# Substitutions in a minibinder against a tRNA 2-thiouridine-synthesizing protein

The target is a tRNA 2-thiouridine-synthesizing protein from Pseudoalteromonas.

Target sequence: MNTLHIFSKPLSTFSTFRSVTVTSLISDSDGILLMGEACFDQASYQNLASQQYVLSHCLVARGITAHPSFSSISDVEWVTLIDNAKKSITW

Starting binder: SLLLKETVKNLNKFESEANSILKDAGVKERFSFKKVIKSVKKGEKKNLEEAKEKMIKVMQKLKPYATSKQASKLLDIGDKIFELIKEYLN

Predicted starting complex, target first:
Amino acid sequence: MNTLHIFSKPLSTFSTFRSVTVTSLISDSDGILLMGEACFDQASYQNLASQQYVLSHCLVARGITAHPSFSSISDVEWVTLIDNAKKSITW
Amino acid sequence: SLLLKETVKNLNKFESEANSILKDAGVKERFSFKKVIKSVKKGEKKNLEEAKEKMIKVMQKLKPYATSKQASKLLDIGDKIFELIKEYLN
Repeated sequence: MNTLHIFSKPLSTFSTFRSVTVTSLISDSDGILLMGEACFDQASYQNLASQQYVLSHCLVARGITAHPSFSSISDVEWVTLIDNAKKSITW
Repeated sequence: SLLLKETVKNLNKFESEANSILKDAGVKERFSFKKVIKSVKKGEKKNLEEAKEKMIKVMQKLKPYATSKQASKLLDIGDKIFELIKEYLN
């Protein structure tokens, strides 16, 4: 994994510049991780990257399930993702 | 107009912050917004849209170098520019 892109907000709340920039920056070698309120907007984030993750405790706290295009992960797995990525960017 | 003057001011700020990221990364090349700023002062829609496109391309080129904090700062400046352009064209 080259870049891990981390999102804590619904994509629908992004400005035009942010949404165009973010979507233009995500490549096939990148991954995305959804946490916090971004978990409500999984469908908007679907298919932006080949590796798509969502924090399990964020889903449980909100009473929602993982979208089919996302893998639910633990905080330990999150640490592993950061460690394996060449870099990470929080949006 | 005041909106165009403010747009130019923020384009200069965007250029400066983008070049600071390259400097921090040890990259000697620099972005130049000189031509874009000159065209933006004309106030034509096509020139304003070209300025938006250049900012997106700059963000793409900064991807390997920018930290999350640096990217956030550039995004904040870029948001202001997009708002000013929208208001001017409205």

Nothing here is measured in the laboratory: the structures and the effects on binding are all computational predictions.

## Helix 4 and the target's R18

Trial 1 makes the substitution D76Q in the binder's helix 4, and it is expected to reduce affinity. D76 forms a salt bridge with target R18, whereas the neutral glutamine only grazes that arginine. Losing the charge pair is the likely cost, though binder F14 and L75 also lose contact with target F17 and T21, respectively. The starting design remains the current lead.

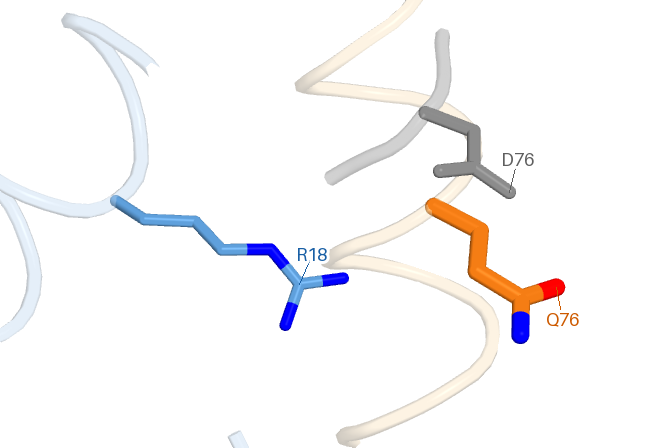
D76Q beside target R18, with the old side chain in gray, the new one in orange and the target in blue. These views use one predicted model apiece and draw its polar contacts as dashes; the text follows the consensus of the predictions, so the two can differ.

Trial 2, L75D, is expected to reduce affinity sharply and is set aside. The leucine lies against target F17, R18, T21 and W91. Aspartate gains a salt bridge to R18 and a hydrogen bond to T21 but no longer reaches W91. Those new bonds probably cannot repay the cost of removing a hydrophobic side chain and partly burying a charge.

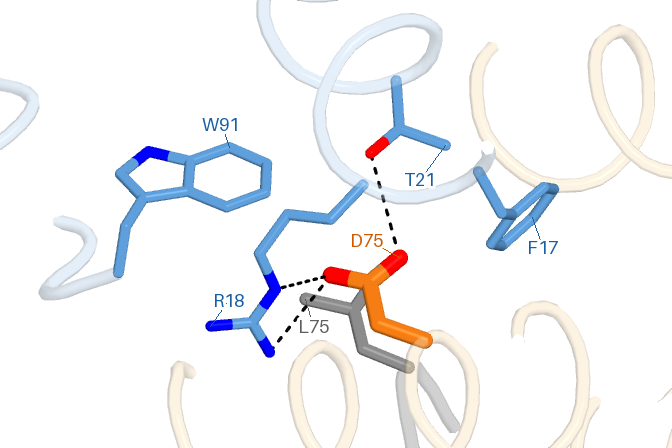
L75D among target F17, R18, T21 and W91.

## Helix 3 and the adjoining loop

In trial 3, K63M in helix 3 is expected to reduce affinity, so the lysine stays. It touches target T3 and L25, hydrogen bonds to the L25 backbone and forms a salt bridge with target D30. Methionine keeps the L25 contact and a backbone hydrogen bond to target K87, and adds packing with target I89 and W91. In this design, that seems too little to replace the bonds of the charged tip.

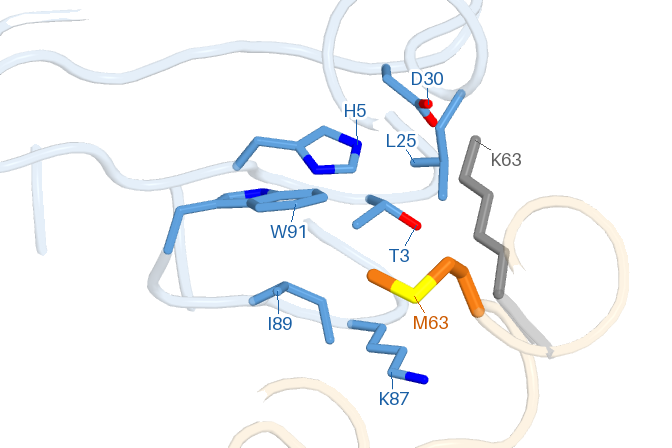
K63M with target T3, H5, L25, D30, K87, I89 and W91.

Trial 4 introduces N47S, also in helix 3, and is expected to enhance affinity. Neither asparagine nor serine makes lasting contact with the target, so the contacts do not explain the gain. The S47 variant becomes the current lead.

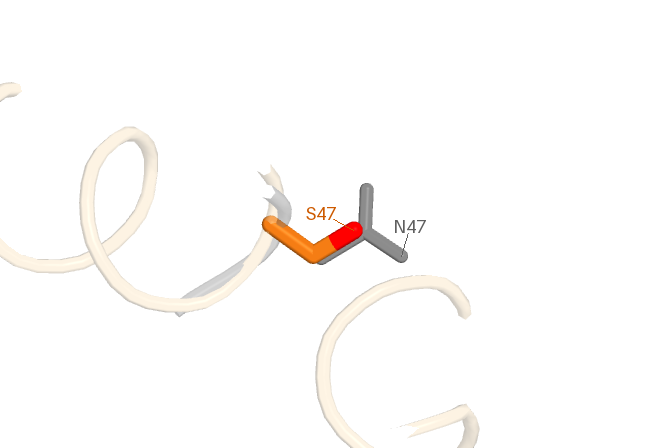
N47S, with no target residue near enough to draw.

Trial 5 places A66K in the loop between helices 3 and 4, and a large reduction in affinity is expected. Alanine's backbone hydrogen bonds to target K87, but with lysine the binder cannot be placed reliably on the target. Repulsion between the two lysines is plausible, though there is no dependable structure to support it. The substitution is dropped.

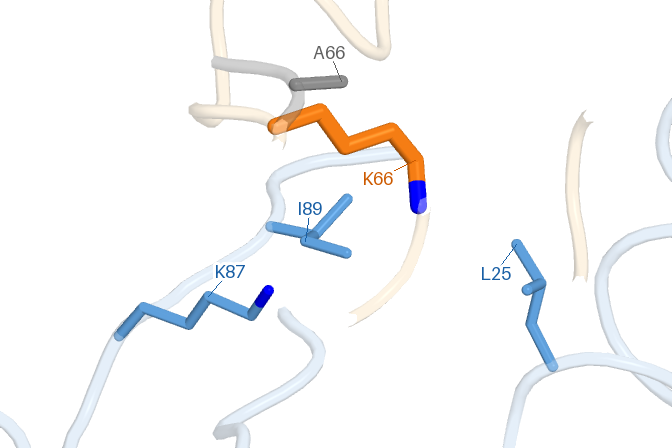
A66K with target L25, K87 and I89.

Trial 6 tries A66M at the same position, which is expected to enhance affinity. The backbone bond to target K87 persists, and the changes appear elsewhere. Binder K52 meets target F17, and binder M59 meets target L25. Binder I56 trades target F17 and V20 for T21, while binder F14 leaves F17. The benefit may therefore come from a resettling of helix 3 against the target. M66 joins S47 in the current lead.

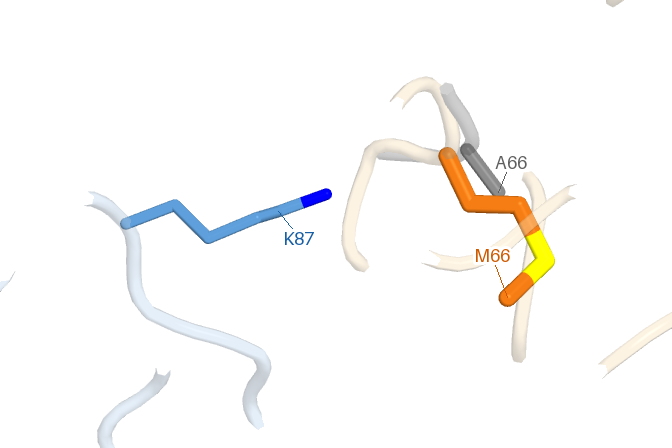
A66M beside target K87.

## Around the target's F17, R18 and W91

Trial 7 combines D79S and F82V in helix 4, with little change in expected affinity. D79 hydrogen bonds to target S15 and forms a salt bridge with target R18, while serine offers only a hydrogen bond to R18. Valine, like phenylalanine, rests against target F17. The smaller pair appears to preserve enough of the contact, but it is not carried forward.

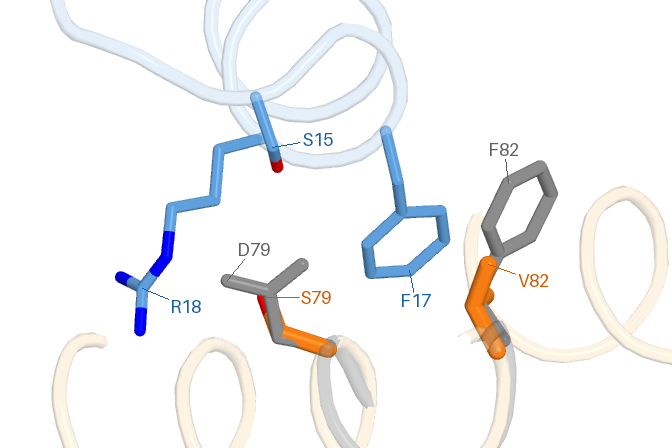
D79S and F82V with target S15, F17 and R18.

Trial 8 pairs K63H with D76E, and together they are expected to reduce affinity greatly. Histidine still touches target L25 but loses the hydrogen bond to its backbone, the contact with target T3 and the salt bridge to target D30. Glutamate has the same charge as aspartate, yet the longer side chain fails to hold target R18. The broken salt bridges are a likely cause, although the cost cannot be divided between the substitutions. Neither is kept.

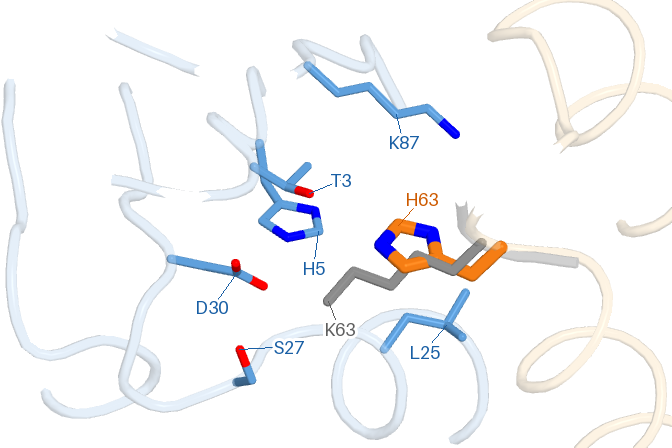
K63H with target T3, H5, L25, S27, D30 and K87.

With A71M in trial 9, predicted affinity stays about level. This helix 4 alanine already touches target W91, and methionine extends to target I89 as well. Elsewhere, gains such as binder I56 against target V20 come with losses such as binder M59 and Q60 against target L25. The changes may cancel, and the current lead retains A71.

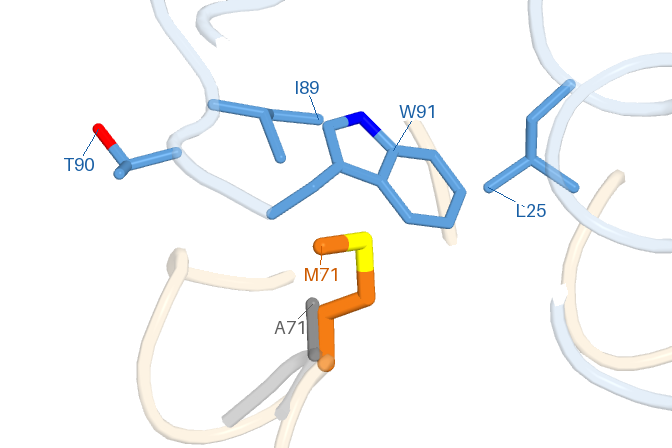
A71M with target L25, I89, T90 and W91.

Trial 10 brings S72N and D79E into helix 4, a combination expected to enhance affinity. S72 has no persistent partner, whereas asparagine hydrogen bonds to the backbone of target T90 and lies against target W91. E79 preserves the aspartate's bonds to target S15 and R18, and its longer chain also meets target F17. Between them, binder L75 gains contact with target V22. Either substitution or both could be responsible, and both enter the current lead.

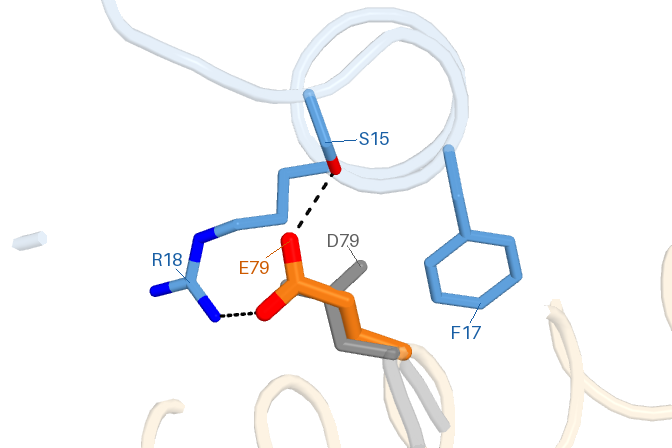
D79E with target S15, F17 and R18.

## Along the target's terminal strands

Trial 11, P64W at the end of helix 3, is expected to leave affinity much as it is. A backbone hydrogen bond to target K87 gives way to packing of the tryptophan against target N2 and K87. This looks like an even exchange, and the proline stays.

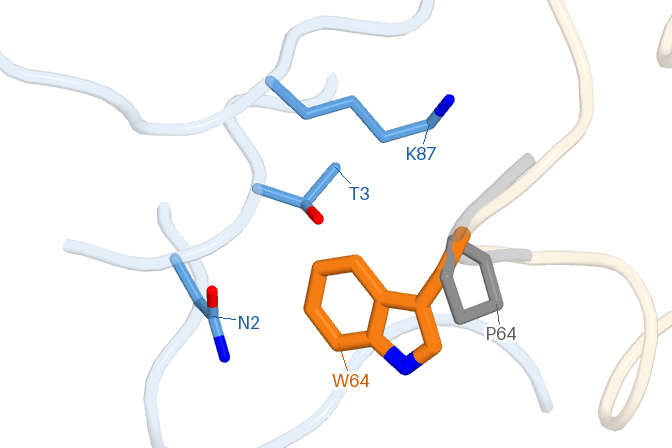
P64W with target N2, T3 and K87.

Trial 12 repeats K63M on the current lead, this time with no appreciable change in expected affinity. Methionine again gives up the salt bridge to target D30 and sits against target L25 and I89. Now binder S68 and A71 also gain contact with I89, which may make up the loss. The substitution is not adopted, but comparison with trial 3 suggests that its effect depends on the surrounding sequence.

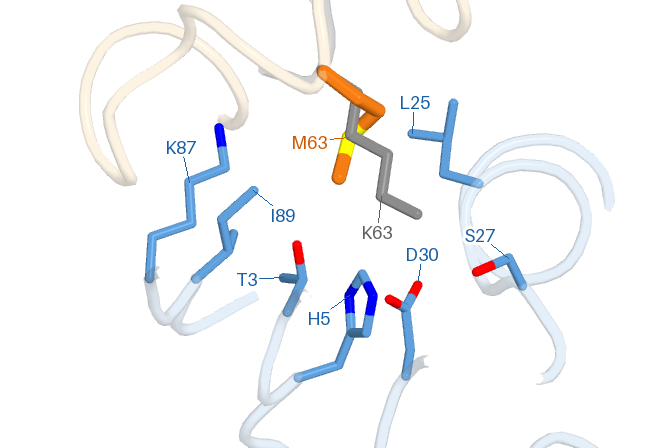
K63M with target T3, H5, L25, S27, D30, K87 and I89.

In trial 13, P64Y and Y65D together are expected to reduce affinity. Y64 touches and hydrogen bonds to target N2 but lacks the backbone bond to target K87, and D65 loses the old tyrosine's faint contact with K87. Binder K63 also loses its own backbone bond to K87 and its contact with target T3. Since trial 11 tolerates losing the bond at position 64, the wider loosening or the new charge at 65 may matter more. The pair is discarded.

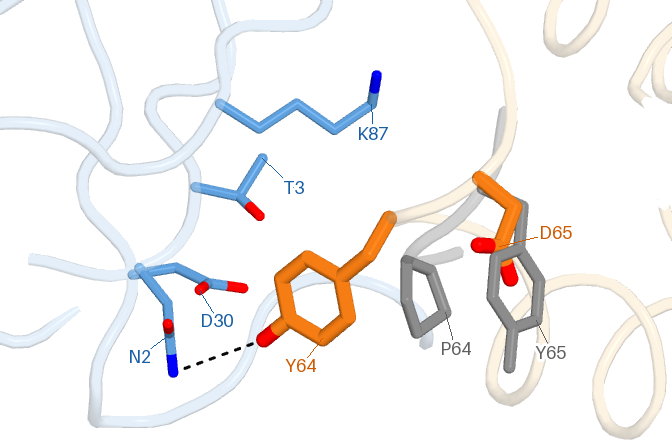
P64Y and Y65D with target N2, T3, D30 and K87.

Trial 14 makes S68M in helix 4, and expected affinity hardly moves. Serine's hydrogen bond to the backbone of target T90 is replaced by packing against target I89 and T90. Binder K63 and N72 also slip away from target T3 and W91, respectively. The new nonpolar contact perhaps balances these losses, and the current lead is unchanged.

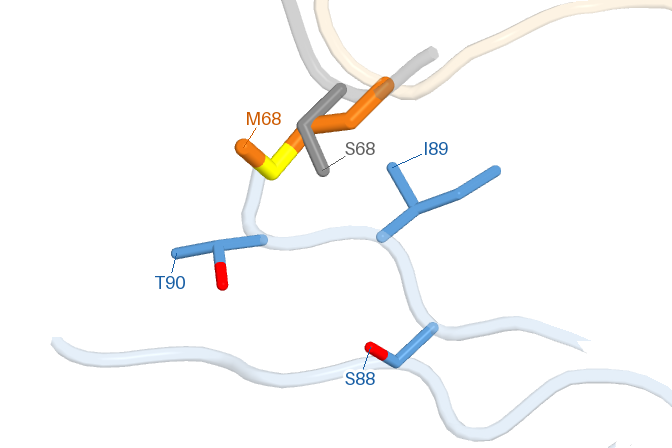
S68M with target S88, I89 and T90.

## The target's helical face and the binder's helices

Trial 15, K52G in helix 3, is predicted to be roughly neutral for affinity and is not kept. Lysine leans on target F17, which glycine scarcely reaches. That particular contact seems dispensable, possibly because binder M55, E79 and F82 also cover the ring.

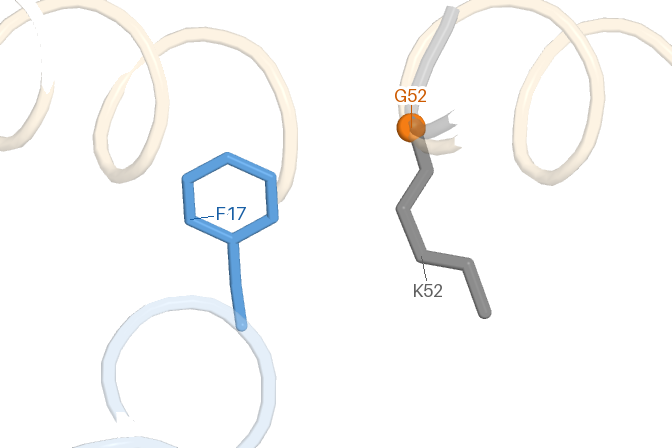
K52G beside target F17.

For L75I in trial 16, expected affinity is about the same. Isoleucine holds on to target R18, T21 and W91 while losing V22, and binder E79 gains packing with target S15. Set beside L75D, this suggests that hydrophobic character matters more here than exact branching. The leucine remains.

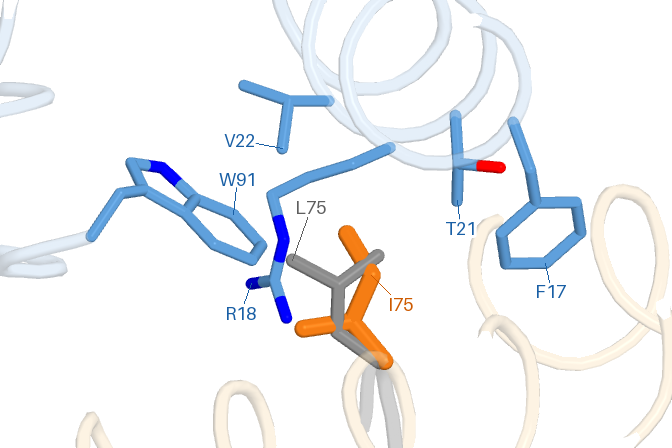
L75I among target F17, R18, T21, V22 and W91.

Trial 17 makes V36I in helix 2, with no clear effect on predicted affinity. Neither side chain engages the target consistently, so the extra carbon has no evident role at the interface. The current lead keeps its valine.

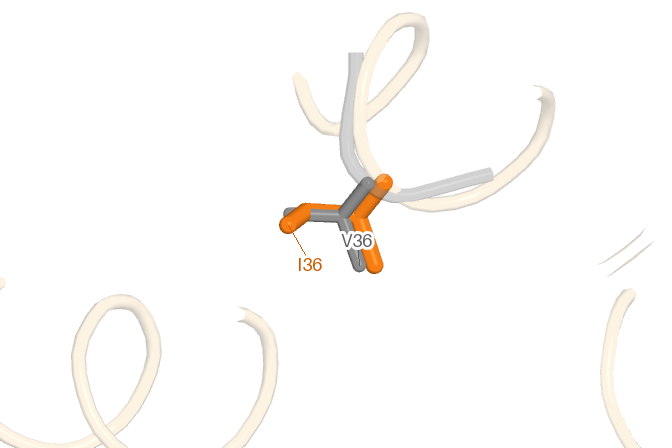
V36I, with no target residue close enough to show.

Trial 18, S68A, leaves expected affinity essentially unchanged and is not adopted. Alanine cannot make serine's hydrogen bond to target T90 but touches target I89. As with S68M, binder K63 and N72 lose their packing with target T3 and W91. Both results suggest that the hydroxyl is replaceable by a nonpolar group, large or small.

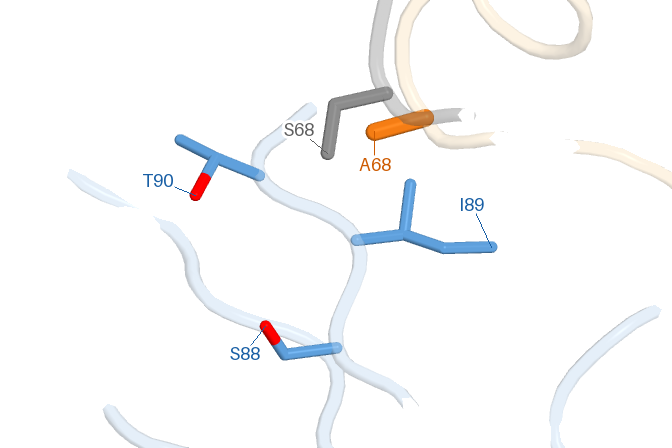
S68A with target S88, I89 and T90.

## The interface as a whole

The best design is the one from trial 10, carrying N47S, A66M, S72N and D79E. Together these substitutions are expected to enhance affinity greatly over the start, and the interface is predicted with confidence.

Final binder: SLLLKETVKNLNKFESEANSILKDAGVKERFSFKKVIKSVKKGEKKSLEEAKEKMIKVMQKLKPYMTSKQANKLLDIGEKIFELIKEYLN

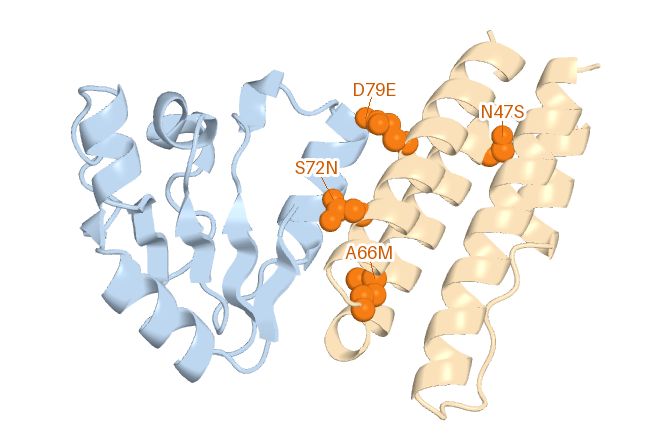
The final complex, with the target in pale blue, the binder in pale orange and the side chains that differ from the start as orange spheres.

The predictions favor a hydrophobic center. Binder M55 and F82 cover target F17, binder I56 and M59 meet target T21 and L25, and binder A71 and L75 lie against target W91. Position 75 does well with leucine or isoleucine.

Around that center, they favor polar side chains of suitable reach. Aspartate at binder 76 and glutamate at 79 pair with target R18, and asparagine at 72 reaches the target's T90 backbone, although N72 and E79 are supported only as a pair. Lysine at binder 63, bridging to target D30, is the safest choice, since methionine matches it in only one setting. The binder's backbone at 63, 64 and 66 holds target K87. Methionine is preferred at 66, as is serine at 47 away from the interface, while positions 52, 68 and 71 tolerate the alternatives tried.

The predictions argue against aspartate at binder 75, lysine at 66 and glutamine at 76, and against the combinations K63H with D76E and P64Y with Y65D.